Researcher: The target is a DUF493 family protein from a Myxococcales bacterium.

Target sequence: MTSTPTPPHPRTAPSRDALLAVHDFPGEFIIKVFGPGPEQSDFNTRAAALAREVIRDEARITTRERVTPSGAKVCVTLEMHVLTVEEVEQVYARLYTLRDLLMIL

Starting nanobody, numbered sequentially: QVQLQESGGGLVEAGGSLRLSCLGSGLFSSINRVGWFRQAPGKEREFVASIRSSDGSTNYADSVKGRFTISRDNAKNTVYLQMSSLKPEDTAVYYCAGSPFSTRPVWGQGTQVTVSS

Predicted starting complex, target first:
Amino acid sequence: MTSTPTPPHPRTAPSRDALLAVHDFPGEFIIKVFGPGPEQSDFNTRAAALAREVIRDEARITTRERVTPSGAKVCVTLEMHVLTVEEVEQVYARLYTLRDLLMIL
Amino acid sequence: QVQLQESGGGLVEAGGSLRLSCLGSGLFSSINRVGWFRQAPGKEREFVASIRSSDGSTNYADSVKGRFTISRDNAKNTVYLQMSSLKPEDTAVYYCAGSPFSTRPVWGQGTQVTVSS
Repeated sequence: MTSTPTPPHPRTAPSRDALLAVHDFPGEFIIKVFGPGPEQSDFNTRAAALAREVIRDEARITTRERVTPSGAKVCVTLEMHVLTVEEVEQVYARLYTLRDLLMIL
Repeated sequence: QVQLQESGGGLVEAGGSLRLSCLGSGLFSSINRVGWFRQAPGKEREFVASIRSSDGSTNYADSVKGRFTISRDNAKNTVYLQMSSLKPEDTAVYYCAGSPFSTRPVWGQGTQVTVSS
């Protein structure tokens, strides 16, 4: 029994060709990131900080949170004005380092 | 939530024509750009064409310019790819994709196009 289990959600960024074809650069890009709620973790803070490591201009990123009624989960919405496809790729790469990540939309 | 579904693929002789459809369900109006892609066996997926709803602008891969036409019918929640002068090298699974609400792209399941010589 040596195999590593497959993660419960995809661990890949969208492909560059799809991003270039169906998004505008510069333009809006929105990522919804799901993880444990703020009563169990600092996931919300870590997710927002990772995105801000890439989108360093505070005028180009707004973060919002929605917590489930039970408090068990949080959705962090990253509303970005991205200049290049590379910024999107770098944000996804950073977000996939979150060990407690449940899902990214 | 938005789902995309391709249809219209099939077997066609070289020089022939097919029209592919990309039907959107849910909030299709949230998708500003729809793109067509194709993937032949053993090859990387490649861009074919795209259309932007807001201004109707289109973009085509060099390999299909003059032969393929993309169009959008918002009343039917459908984007079409009219393919003509088909060649054996156009043989592939064709996919559509779009970006609802400026989020990561969603994909259809694909439709097979086979062009016989």

All structures and changes in binding discussed here come from prediction, not measurement.

The first step is N32K/S102D. The binder's N32, in CDR1, grazes the target's D24. S102, in CDR3, rests against the target's E28 and forms a backbone-to-backbone hydrogen bond with I30. What happens?

Modeller: The variant ranks higher and becomes the parent sequence. K32 makes no lasting contact, and D102 keeps those of serine. The contacts don't explain the gain, and neither mutation can take the credit alone.

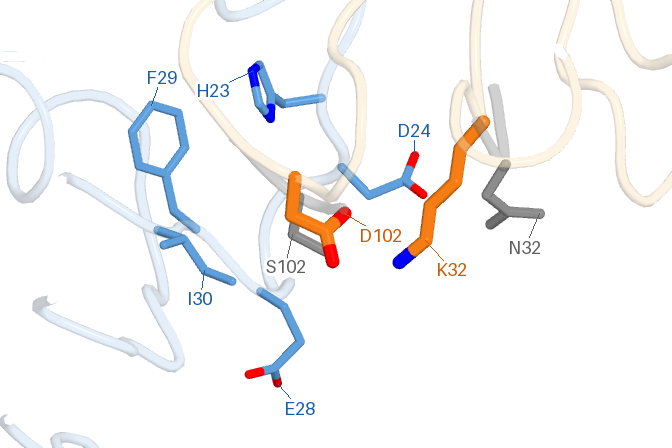
N32K/S102D, with old side chains in gray, new ones in orange, and target residues, including D24, E28 and I30, in blue. Throughout, dashed lines are the polar contacts of just the one model drawn; the description keeps to bonds found in a majority of the models.

Researcher: Next is D102M, replacing the aspartate that lies against the target's E28 and I30.

Modeller: The modelled interaction gets weaker, so D102 stays. Methionine retains the E28 contact and the I30 backbone bond. Removing a negative charge beside a glutamate might seem helpful, but perhaps this position suits a short, polar side chain.

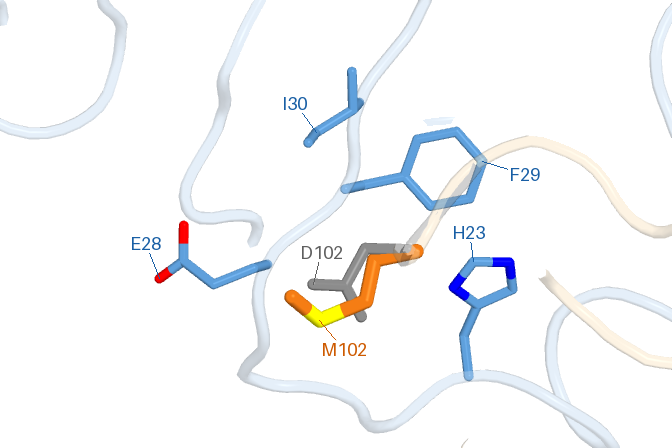
D102M beside the target's E28, F29 and I30.

Researcher: And D102W, at the same spot along the target's E28 and I30?

Modeller: It is expected to be a much weaker binder. Tryptophan makes the same contacts, so they offer no explanation. Its bulky ring may be a burden here, with no new partner to compensate.

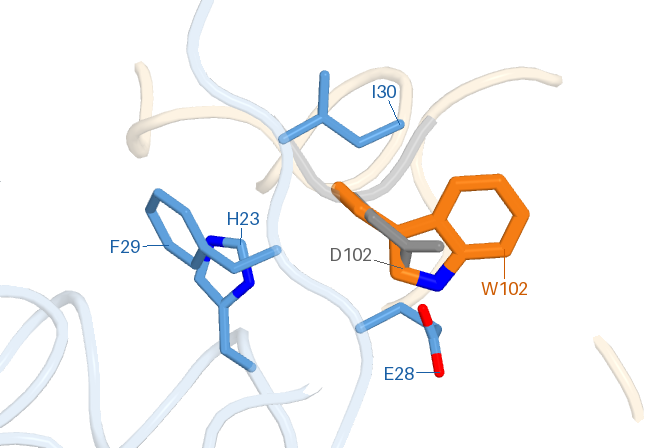
D102W beside the target's E28, F29 and I30.

Researcher: What about R33Y/G35W in CDR1? R33 touches the target's V22 and forms a salt bridge with D24, while G35 just brushes V22.

Modeller: The pair ranks far lower, with no reliable binding pose. Tyrosine cannot supply the positive charge for D24, and tryptophan may not fit where glycine sat. Either could be responsible.

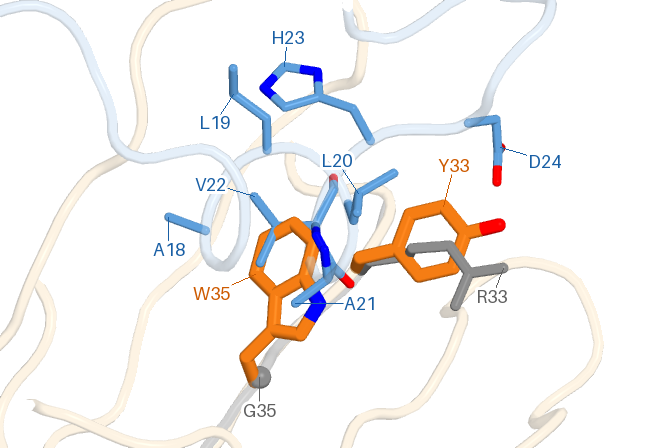
R33Y/G35W overlaid on the parent's pose, near the target's V22 and D24.

Researcher: The next step is D102H/R104Y, both in CDR3. D102 adjoins the target's E28 and I30. R104 hydrogen-bonds to the target backbone at T12 and I104, and lies against P14, Y92 and L105.

Modeller: This underperforms in silico. H102 keeps aspartate's contacts. Y104 adds the target's P10 and A13 and holds the T12 bond, but loses the one to I104. Elsewhere, the binder's R33 gains A21 and its P105 loses A18. Extra aromatic packing may not replace arginine's hydrogen bonding, though histidine could also carry the cost.

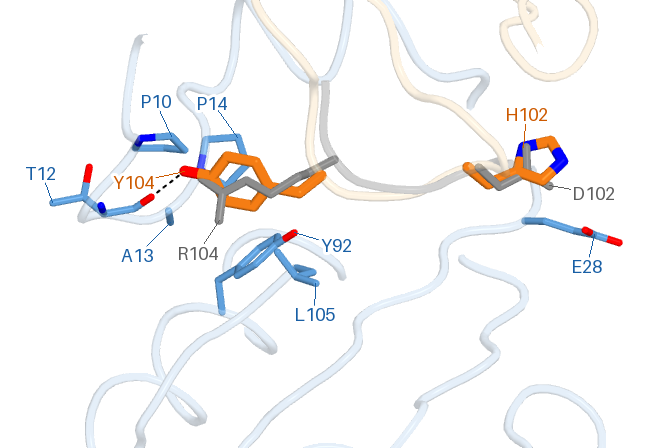
D102H/R104Y with the target's T12, P14, E28, Y92 and L105.

Researcher: How does S99E/R104I fare? S99, in CDR3, hydrogen-bonds to the backbone of the target's V22 and touches H23. R104 has the backbone bonds and packing just described.

Modeller: It is predicted to impair binding severely, and the binder cannot be placed with confidence. Isoleucine lacks arginine's reach and hydrogen-bond donors, while glutamate may force a charge against the nonpolar V22. The two effects can't be separated.

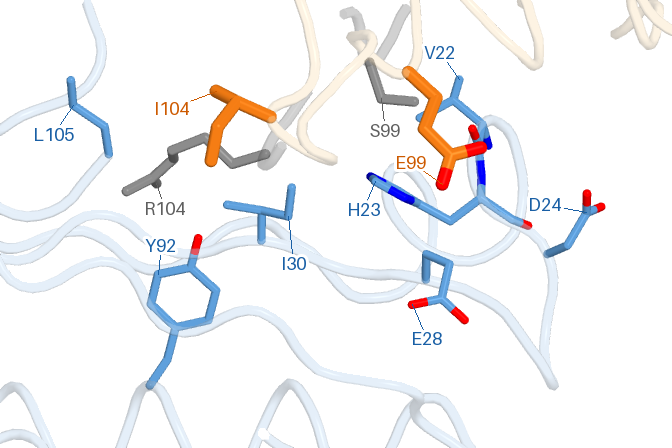
S99E/R104I overlaid on the parent's pose, with the target's V22, H23, Y92 and L105.

Researcher: Now S50F/P105L. S50, in CDR2, skims the target's A21. P105, in CDR3, nestles against P14, A18, L19 and V22.

Modeller: The variant falls far below the parent sequence in the ranking, and its pose is uncertain. Proline's compact ring probably both fits that nonpolar patch and shapes the loop. Phenylalanine might also crowd A21.

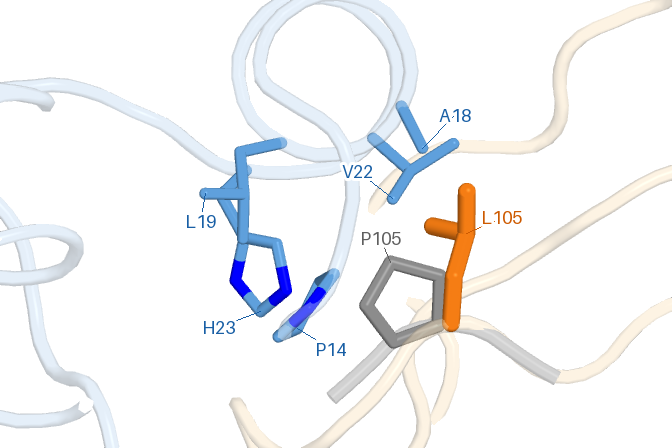
P105L overlaid on the parent's pose, with the target's P14, A18, L19 and V22.

Researcher: Then comes S99A/T103L. S99 has its hydrogen bond to the target's V22. T103, also in CDR3, bonds through its backbone to H23 and touches I30.

Modeller: This outperforms the parent sequence in silico and replaces it. A99 gives up the hydrogen bond but sits against V22 and H23. L103 keeps threonine's contacts and reaches the target's K32, while the binder's D102 now packs against I30 too. Better nonpolar packing plausibly explains the gain, though each mutation's share is unknown.

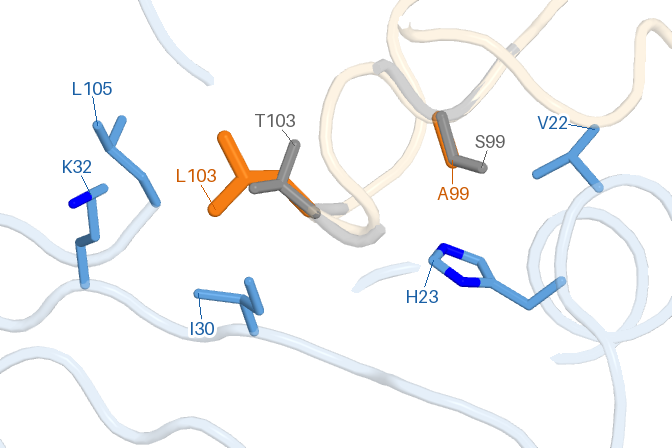
S99A/T103L with the target's V22, H23, I30 and K32.

Researcher: What does G98Q do? This CDR3 glycine hardly contacts the target, only skirting V22.

Modeller: The modelled interaction gets much weaker, and no trustworthy pose emerges. Glycine may leave necessary room or allow a backbone shape that glutamine resists.

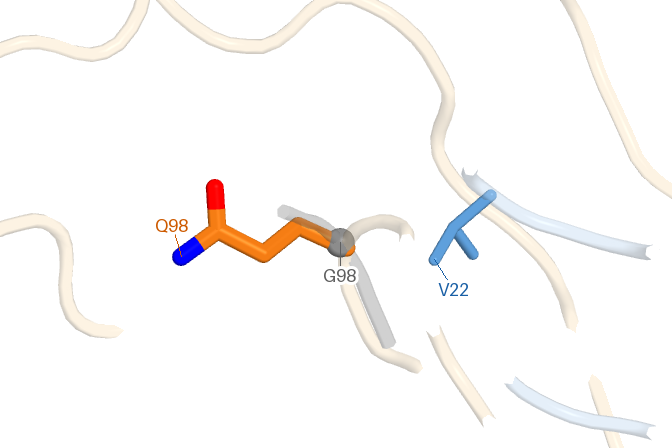
G98Q overlaid on the parent's pose, near the target's V22.

Researcher: And F101I? That CDR3 phenylalanine makes only glancing contact with the target's I30.

Modeller: It ranks far lower, without a dependable pose. So light a contact doesn't account for that. The ring might support the loop's conformation in a way that branched isoleucine cannot.

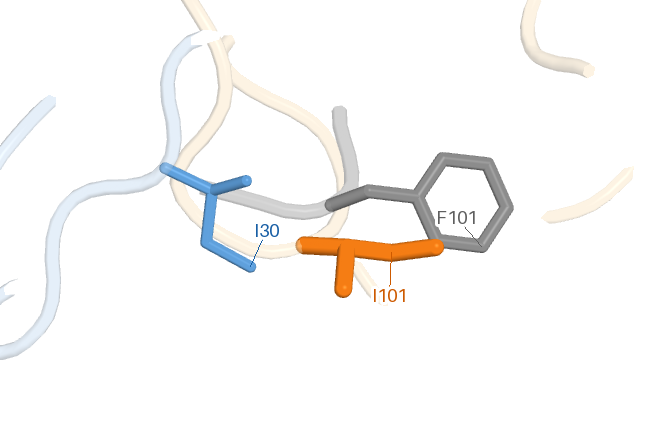
F101I near the target's I30.

Researcher: The next step is D102N/P105L. D102 touches the target's E28 and I30, with its backbone bond to I30. P105 sits against P14, A18, L19 and V22.

Modeller: A much weaker binder is expected. N102 keeps E28 and the backbone bond, but L105 retains only P14 and V22. The pose shifts, bringing the binder's R45, F47 and S50 against the target's P8, D17 and A21, respectively. L103 loses its bond to H23, and R104 loses T12 and P14. Both variants containing P105L fare badly, which casts suspicion on leucine without isolating it.

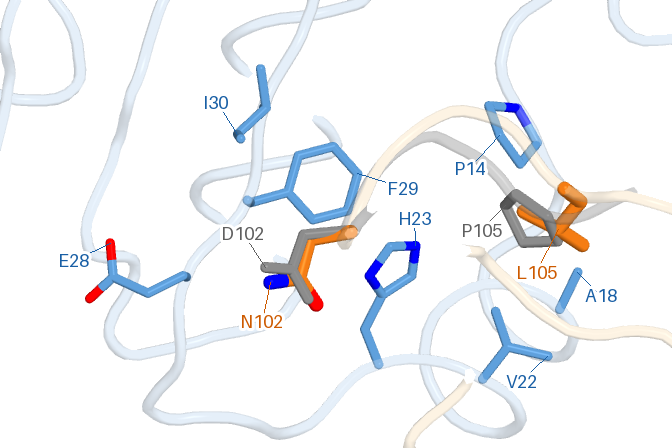
D102N/P105L with the target's P14, A18, V22, E28 and I30.

Researcher: What about F101Y/L103F? F101 brushes the target's I30, while L103 lies against I30 and K32 and bonds to H23.

Modeller: The pair underperforms in silico. Both new residues keep the old contacts, though the binder's D102 stops packing against I30. The larger ring at 103 may fit less neatly, or the added hydroxyl at 101 may be unfavorable.

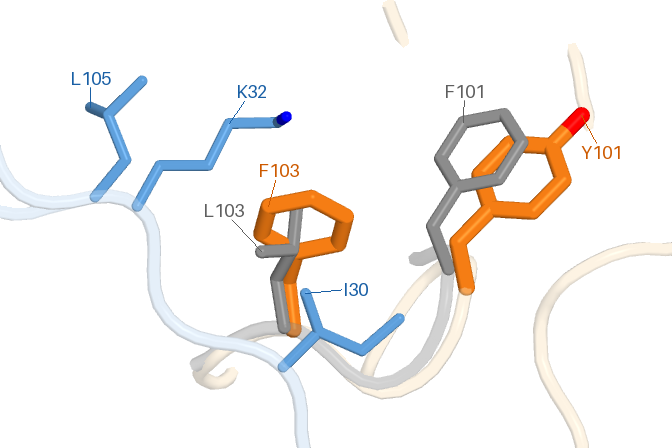
F101Y/L103F with the target's I30, K32 and L105.

Researcher: Next is A97P, at the base of CDR3, where alanine scarcely reaches the target's V22.

Modeller: It is predicted to improve binding and enters the parent sequence. P97 packs against V22. The binder's R33 gains H23 and S50 gains A21, although D102 loses its packing on I30. Proline probably fills space beside the valine and may steady the loop.

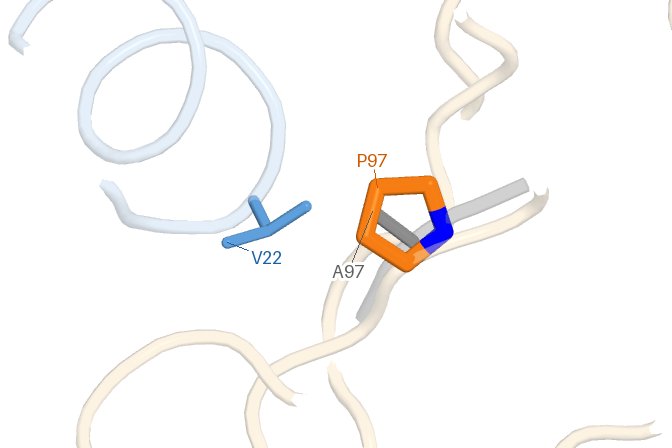
A97P beside the target's V22.

Researcher: And R33F? The arginine now lies along the target's A21, V22 and H23, with its salt bridge to D24.

Modeller: The modelled interaction becomes far weaker, leaving the pose unresolved. This single mutation shows that the prediction depends on R33, probably because an aromatic ring cannot pair with D24's charge. That also fits the R33Y/G35W result.

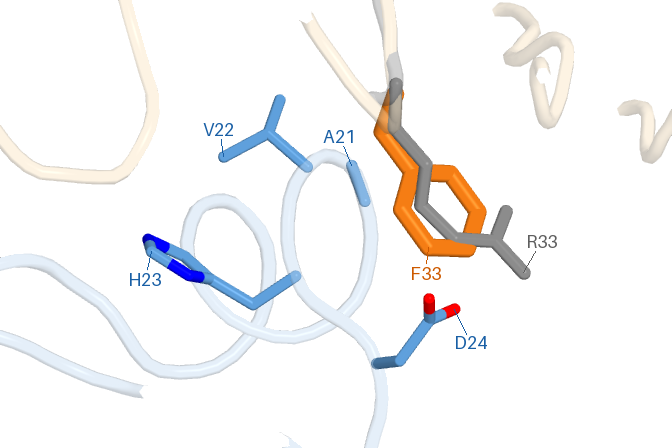
R33F overlaid on the parent's pose, with the target's A21, V22, H23 and D24.

Researcher: How does D102M fare in the current parent sequence? Aspartate still touches the target's E28 and bonds to the I30 backbone.

Modeller: This time it ranks much lower. Methionine keeps both contacts and adds packing on I30, so the contacts don't explain the drop. It again suggests that a longer, nonpolar side chain is unsuitable here.

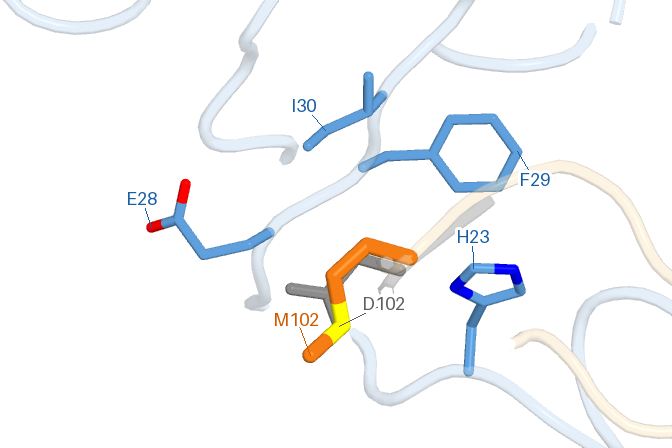
D102M in the updated parent, beside the target's E28 and I30.

Researcher: What about L103P? Leucine contacts the target's I30 and K32, and its backbone bonds to H23.

Modeller: It is predicted to impair binding greatly. P103 keeps the H23 bond but moves against the target's F29, I31, V88 and Y92. The binder's D102 trades its E28 contact and I30 bond for a backbone bond to H23. R104 loses its T12 bond, while R52 gains packing on D24. Proline's constrained backbone probably pulls the loop out of alignment with the target's strand.

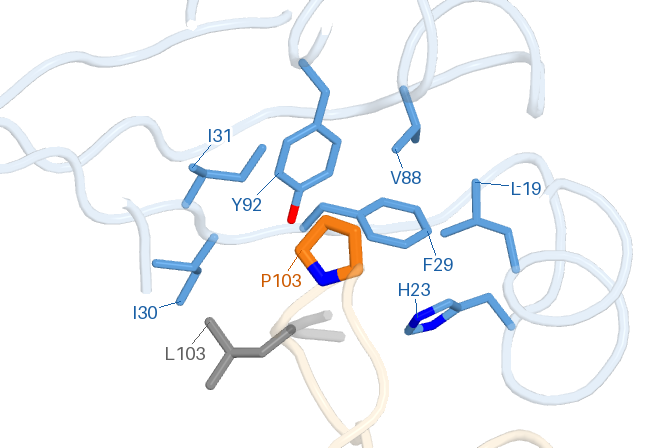
L103P with the earlier binder overlaid on the new pose, near the target's H23, F29, I30, I31, V88 and Y92.

Researcher: Which design comes out best overall?

Modeller: The one carrying N32K/A97P/S99A/S102D/T103L. It ranks far above the starting nanobody and has a confidently predicted interface.

Final sequence: QVQLQESGGGLVEAGGSLRLSCLGSGLFSSIKRVGWFRQAPGKEREFVASIRSSDGSTNYADSVKGRFTISRDNAKNTVYLQMSSLKPEDTAVYYCPGAPFDLRPVWGQGTQVTVSS

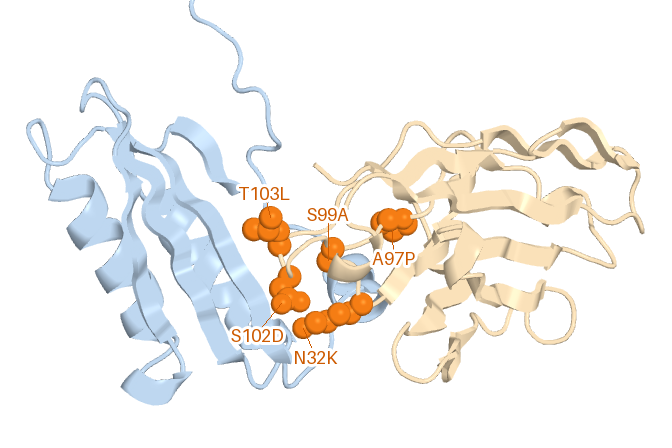
The final complex, with the target in pale blue, the binder in pale orange and side chains that differ from the start as orange spheres.

Researcher: What does this target want from a binder?

Modeller: The predictions favor nonpolar packing around the target's helix from D17 to V22, using the binder's framework F37, F47 and W107 and the compact P97, A99 and P105. They favor positive charge facing the target's D24, supplied by R33 and R52, although only R33 is varied here.

Along the target's strand, the preferred arrangement has a short, polar D102 whose backbone pairs with I30, and an aliphatic L103 against I30 and K32. The binder's long, hydrogen-bonding R104 reaches the target's T12 and Y96 while lying against P14, Y92 and L105.

The predictions argue for keeping G98 and F101 despite their sparse contacts, and for avoiding aromatics at 33, large nonpolar residues at 102 and proline at 103. Bulk at 35 or 50, glutamate at 99 and replacements at 104 or 105 also look unfavorable, though that evidence comes only from paired mutations.